The target is a conserved domain protein from [Ruminococcus] torques.

Target sequence: MYTDTKTVGRKFELKAIMDNTSAYVDIEVNGELVRVKGKLAEGETFVLDTAKLTAKVVDSDTGETIRNGLSQLDELVFPELNPGGNEVLVSVSSAVFTELTIRGRSR

Starting nanobody, numbered sequentially rather than by an antibody scheme: QVQLQESGGGLVQAGGSLRLSCVASGRISSSNTMVWFRQAPGKERKFVAAIRRGRTVYAESVKGRFTISRDNAKNTVHLQMNSLKPEDTAVYYCHSENSYTVDEYWGKGTQVTVSS

This is the structural model for those sequences.
């Protein structure tokens, strides 16, 4: 999922538990930092769509939107994957990281 | 608890300008993210621009033509729309949310119509 000569990543889907105001998950994409902060519960997925410039919290089972998630970005930053190889690192503070899924799309 | 009211929409010819305003009826923290969305008939609602703490992001289709700004003293967010095109025709919605309280608010929308 991280490598494709023609694919530019469009969605980052984060599952984690963040249950206090100081919790965050950092996603570093080729050195560009995205900090997801605030509250995120079990059964919720934070979805960052870099093509549409949207962020949402959805129900992990149904995909239904629970709330807009743009305010959960520490900075209004929407990293893009490059064609070819990409480096993605995840770190946490006061959060329980479960999974990051990256879904690419062809141009 | 908080109500958002958009104004400034209307009919304008292509190449023209409009300035939209969104006024909040209650206190909105400076840490809230304020967003403009738009929805053309028969299409899904699309992101236009967002602002938080002076930082801005724009949809590619409006970069260089639209400017979002915020006046915290007046609880107001503006969208200056220049070089308008017929494809900018839509209902424009103001949106506010806070990551700490998870509260979010939507305005009722204002119609922008750009004629050729």
């Amino acid at each position: 999922m991280y490598t494709d000569t023609k694919t530019v990543g469009r969605k980052f889907e984060l599952k984690a538990i963040m249950d206090n105001t100081s919790a965050y998950v950092d996603i570093e994409v080729n050195g560009e930092l995205v900090r997801v902060k605030g509250k995120l519960a079990e059964g919720e997925t934070f979805v960052l769509d870099t093509a549409k410039l949207t962020a949402k919290v959805v129900d992990s089972d149904t995909g239904e939107t629970i709330r807009n998630g743009l305010s959960q970005l520490d900075e209004l930053v929407f990293p893009e994957l490059n064609p070819g190889g990409n480096e993605v690192l995840v770190s946490v503070s006061s959060a329980v990281f479960t999974e990051l899924t990256i879904r690419g799309r062809s141009r | 608890q908080v109500q958002l009211q958009e104004s400034g929409g209307g009919l304008v010819q292509a190449g023209g300008s409009l300035r939209l305003s969104c006024v909040a009826s209650g206190r909105i923290s400076s840490s809230n993210t304020m967003v403009w969305f738009r929805q053309a008939p028969g299409k899904e609602r699309k992101f236009v621009a967002a602002i938080r703490r002076g930082r801005t992001v724009y949809a590619e289709s409006v970069k260089g033509r639209f400017t979002i700004s915020r006046d915290n003293a007046k609880n107001t967010v503006h969208l200056q729309m220049n070089s308008l095109k017929p494809e900018d025709t839509a209902v424009y919605y103001c949106h506010s949310e806070n990551s700490y309280t998870v509260d979010e608010y939507w305005g009722k929308g204002t119609q922008v119509t750009v004629s050729s």

All structures and binding outcomes here are computed predictions, not measurements.

## Variant 1: N98→D

The binder's N98, in CDR3, only grazes target S71. Would N98→D be predicted to engage the target better than the template, the best design so far?

Result: No, the template is predicted to bind better. The variant has no reliable pose, and so faint an original contact does not explain why.

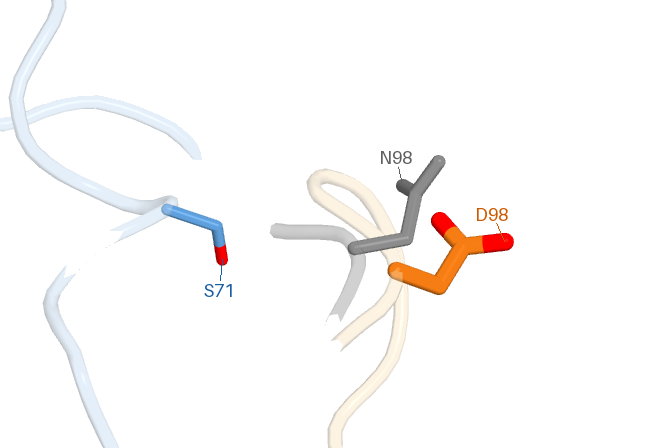
N98→D laid onto the template's pose near S71, with the old side chain gray, the new one orange and target residues blue. In every panel, a dashed line is a polar contact in that particular model; some don't hold up in repeat predictions, and the text doesn't count them.

## Variant 2: R52→S

R52, in CDR2, hydrogen-bonds to the backbone of target L73 and D74 and rests on L76, but lies near the similarly charged K37. Would you expect R52→S to loosen the binder's hold?

Result: Yes, the modelled hold loosens. No dependable pose emerges. Serine removes the charge repulsion but probably cannot reach the backbone that arginine holds.

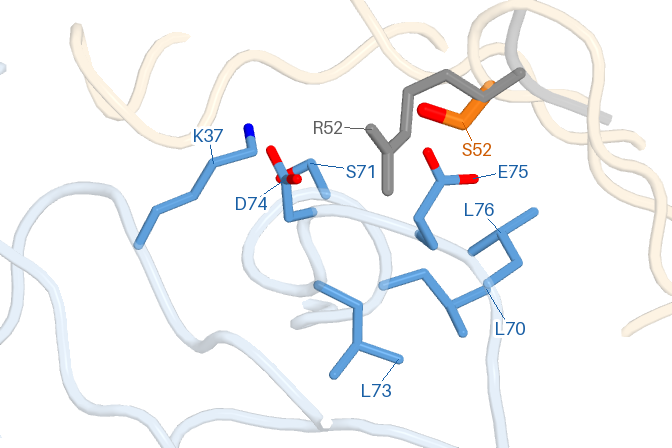
R52→S beside target K37 and L73 to L76.

## Variant 3: V57→L

V57, in CDR2, sits against the target's hydrophobic L53, L76 and F78. Is V57→L predicted to bind more strongly?

Result: No, predicted binding is weaker. The variant's placement is uncertain. Leucine is hydrophobic too, but branches farther from the backbone, a shape that may fit poorly here.

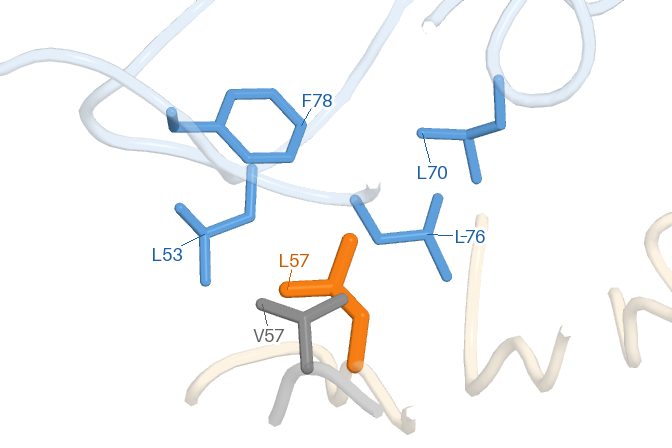
V57→L with target L53, L70, L76 and F78.

## Variant 4: Y58→I

Y58, in CDR2, just brushes target L53. If Y58→I were made, would predicted binding suffer?

Result: Yes, it is expected to suffer. No trustworthy pose is found, and the contacts offer no explanation.

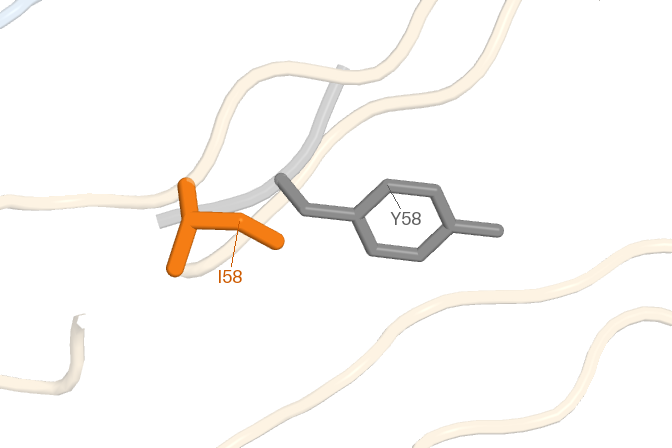
Y58→I, with no target residue close enough to draw.

## Variant 5: V57→T

The template's V57 meets target L53, L76 and F78. Would V57→T be preferred over it?

Result: No, the template is predicted to bind better. The variant does not settle into a clear pose. Threonine keeps valine's shape, so the likely problem is its polar hydroxyl among hydrophobic neighbors.

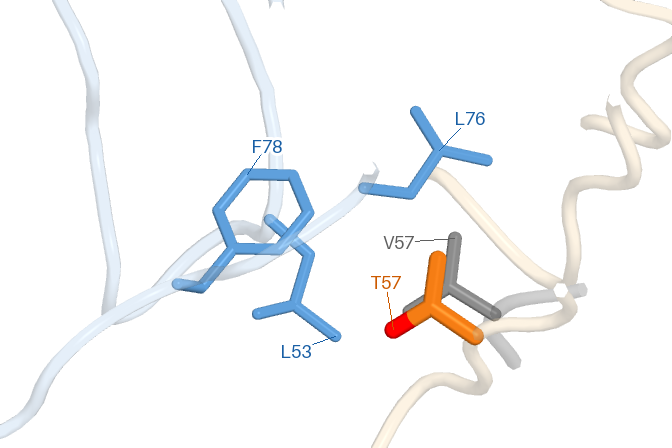
V57→T with target L53, L76 and F78.

## Variant 6: V57→Y

V57 offers a compact side chain to the same three target residues. Would you expect V57→Y to loosen the hold?

Result: Yes, the computed hold loosens. The pose is unreliable, and the aromatic ring may be too bulky for this patch.

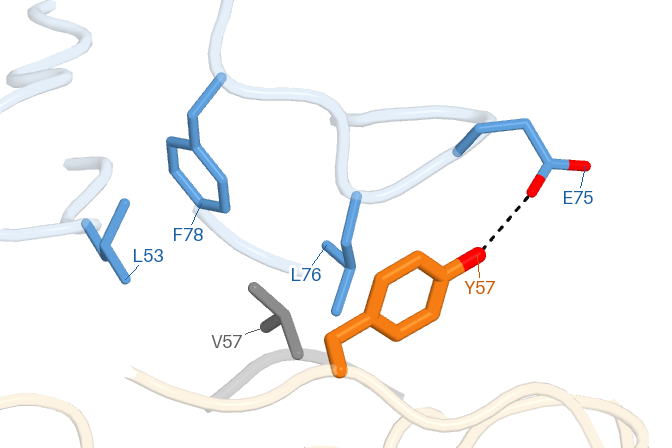
V57→Y with target L53, E75, L76 and F78.

## Variant 7: V35→F

V35, in CDR1, lies against target L70. Is V35→F predicted to bind more strongly?

Result: No, it is predicted to bind more weakly. It cannot be placed with confidence, perhaps because phenylalanine takes up room that L70 needs.

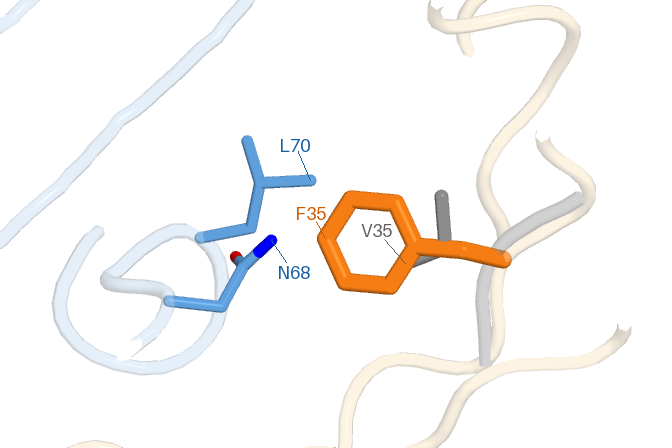
V35→F laid onto the template's pose near target N68 and L70.

## Variant 8: V57→D

V57's contacts with target L53, L76 and F78 are all nonpolar. Would predicted binding suffer with V57→D?

Result: Yes, modelled binding suffers. No convincing pose appears. Burying a charge against these side chains is probably costly.

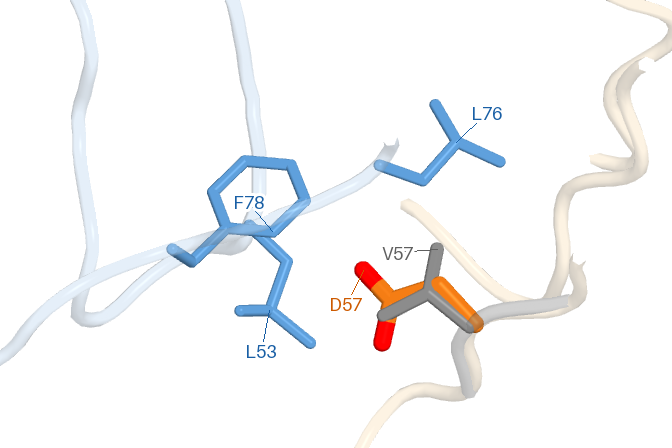
V57→D laid onto the template's pose near target L53, L76 and F78.

## Variant 9: S99→P

S99, in CDR3, touches target S71 and Q72 and makes hydrogen bonds with S71. Would S99→P be preferred over the template?

Result: Yes, it is predicted to bind far better and becomes the template. P99 still touches S71 and Q72 but trades those hydrogen bonds for a backbone-to-backbone one with target K39. Elsewhere, binder T33 gains contact with L70, F47 with T54, and E97 with R67 instead of N68. Binder R52 loses its bond to L73, and R55 its salt bridge with E75. Proline restricts the backbone and may hold CDR3 in a shape that suits the target.

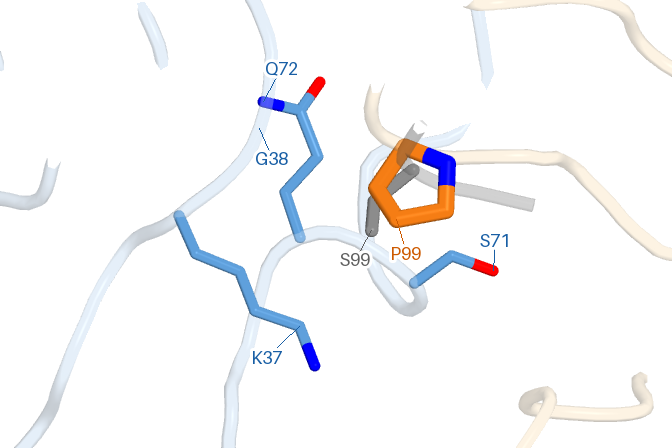
S99→P with target K37, G38, S71 and Q72.

## Variant 10: E97→D

E97, in CDR3, now forms a salt bridge with target R67 and a hydrogen bond from its backbone to S71. Would you expect E97→D to loosen the hold?

Result: No, the predicted hold tightens, and the edit joins S99→P in the template. D97 hydrogen-bonds to S71 and gives up R67. Binder R52 regains its bond to L73, while T33 leaves L70. The shorter acid may be better placed for S71, which seems to matter more than the salt bridge.

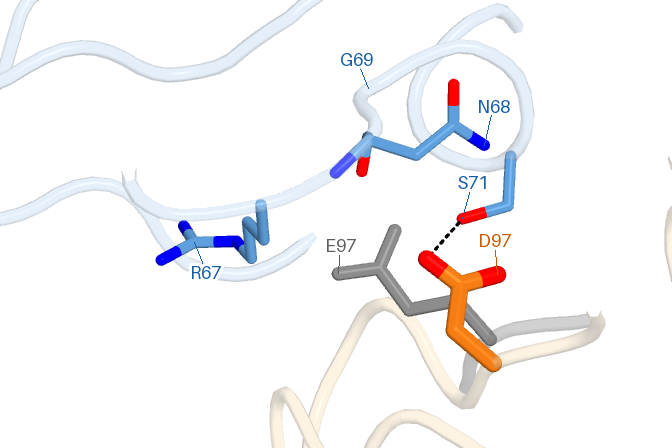
E97→D with target R67, N68, G69 and S71.

## Variant 11: A50→I

A50, in CDR2, makes only marginal contact with target L70. Is A50→I predicted to bind more strongly?

Result: No, predicted binding is far weaker. The variant lacks a credible pose. As at position 35, extra bulk near L70 probably crowds the interface.

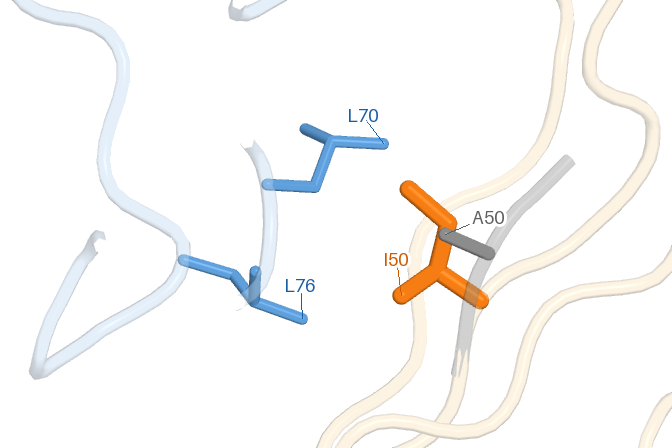
A50→I with target L70 and L76.

## Variant 12: E104→V

E104, in CDR3, rests against target R67 and hydrogen-bonds to the backbone of N68. If E104→V were made, would predicted binding suffer?

Result: Yes, it is expected to suffer greatly. V104 hardly reaches R67, although binder T33 picks up L76. A long, acidic side chain probably suits this spot beside an arginine, and valine's side chain cannot hydrogen-bond.

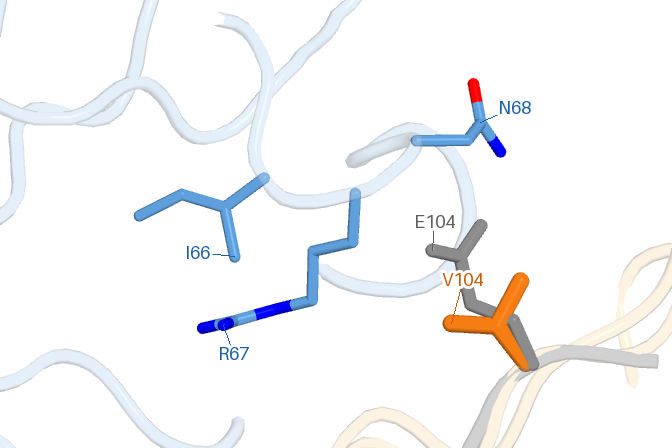
E104→V with target I66, R67 and N68.

## Variant 13: V57→I

V57 still contacts target L53, L76 and F78. Would V57→I be preferred over the template?

Result: Yes, it is predicted to bind better and is carried forward. I57 keeps L76 and F78 and contacts L70 in place of L53. Unlike leucine, isoleucine retains valine's branch next to the backbone, and its extra carbon probably fills the patch without the polarity or bulk of the other replacements.

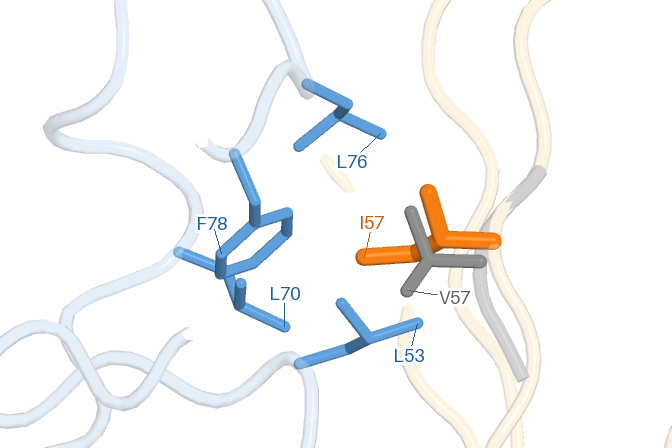
V57→I with target L53, L70, L76 and F78.

## Variant 14: V102→D

V102, in CDR3, lies against target K39 and R67. Would you expect V102→D to loosen the hold?

Result: Yes, the modelled hold loosens sharply. D102 forms salt bridges with both residues and still rests on K39, but no longer nestles against R67. Nonpolar contact with the stems of these long side chains may be worth more than pairing with their charges.

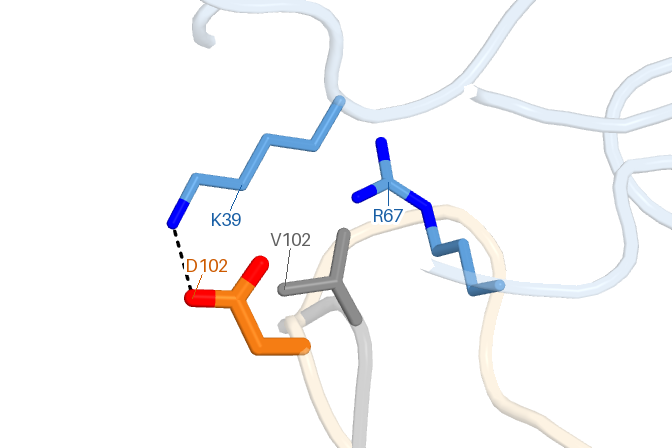
V102→D with target K39 and R67.

## Variant 15: R52→D

R52 bonds to the backbone of target L73 and D74 and touches L76. Is R52→D predicted to bind more strongly?

Result: No, it is predicted to bind much more weakly. D52 keeps only the L76 contact. Aspartate is short, cannot donate hydrogen bonds to backbone carbonyls, and may be repelled by the acidic D74 and E75.

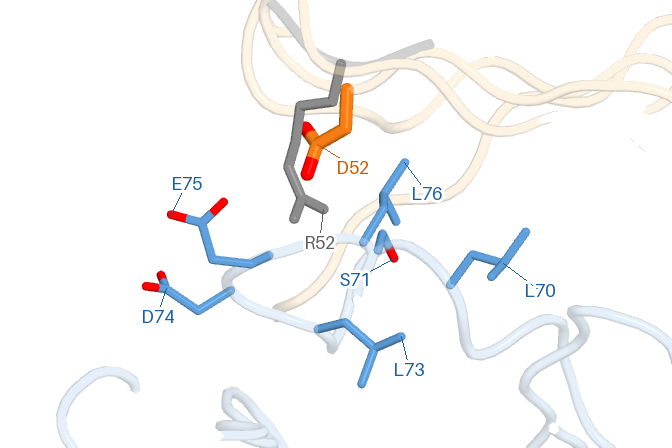
R52→D with target L70, S71 and L73 to L76.

## Variant 16: D97→L

The template's D97 hydrogen-bonds to target S71. Would predicted binding suffer with D97→L?

Result: Yes, computed binding suffers. L97 touches R67 and S71 without that bond, and binder P99 loses contact with S71. Binder R52 loses its bond to L73, presses on D74 and nears the positive K37, while T33 gains L70. The added packing apparently cannot replace the polar anchor.

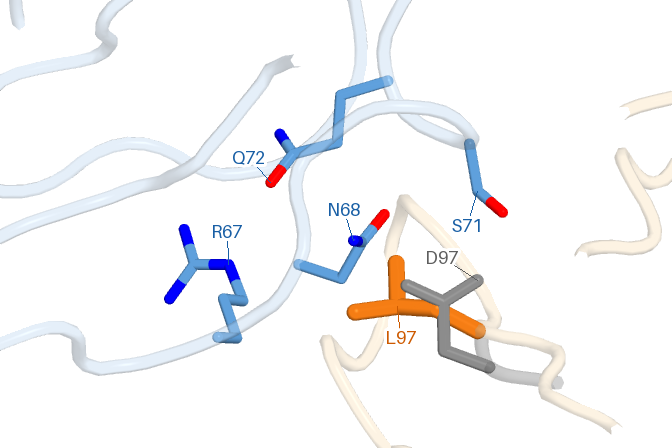
D97→L with target R67, N68, S71 and Q72.

## Variant 17: T33→Q

T33, in CDR1, sits against target S71. Would T33→Q be preferred over the template?

Result: No, the template is predicted to bind far better. The variant's pose is uncertain, and glutamine may be too long for the space beside S71.

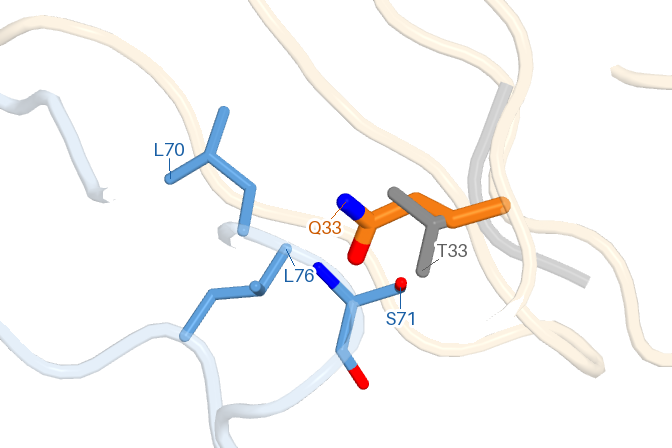
T33→Q with target L70, S71 and L76.

## Variant 18: R52→H

R52 holds the target backbone at both L73 and D74 and leans on L76. Would you expect R52→H to loosen the hold?

Result: Yes, the predicted hold loosens. H52 keeps the D74 bond and L76 contact but misses L73. Binder R53 gains a salt bridge with D74 while nearing the positive K37, T33 gains L70, and E104 loses its bond to N68. Histidine seems to replace only part of arginine's reach and hydrogen bonding.

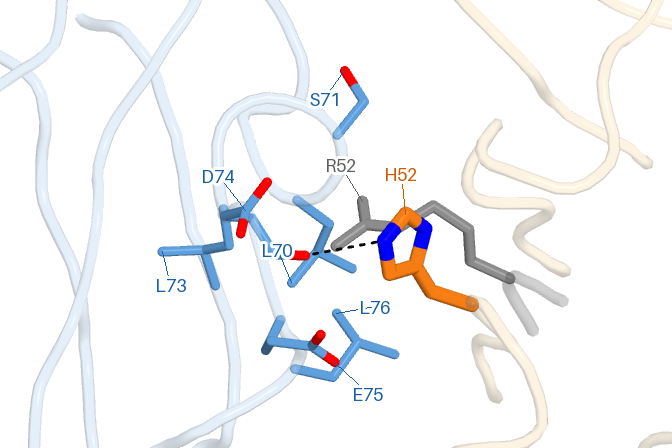
R52→H with target L70, S71 and L73 to L76.

## What the target wants

The best design carries V57→I, E97→D and S99→P. It is predicted to bind far better than the starting nanobody, with moderate confidence in its interface.

Final sequence: QVQLQESGGGLVQAGGSLRLSCVASGRISSSNTMVWFRQAPGKERKFVAAIRRGRTIYAESVKGRFTISRDNAKNTVHLQMNSLKPEDTAVYYCHSDNPYTVDEYWGKGTQVTVSS

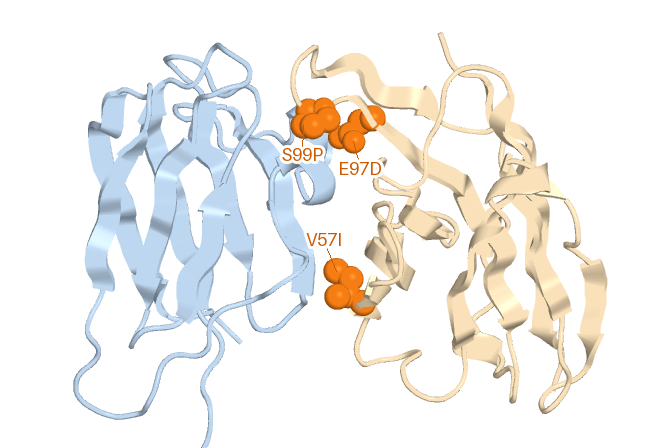
The final complex, with the target pale blue, the binder pale orange and the changed side chains as orange spheres.

In CDR2, the predictions favor isoleucine at 57 against target L70, L76 and F78, and arginine at 52 for the backbone of L73 and D74. In CDR3, they favor aspartate at 97 for S71, proline at 99 against S71 and Q72, valine at 102 against K39 and R67, and glutamate at 104 beside R67 and N68. Binder F37, F47, H95 and Y100 also contact the target, but no variant tests them.

The predictions argue against larger side chains at 33, 35 and 50, near target L70 and S71, and against leucine, tyrosine or polar residues at 57. They also disfavor shortening R52, nonpolar residues at 97 or 104, and an acid at 102, even though it forms salt bridges.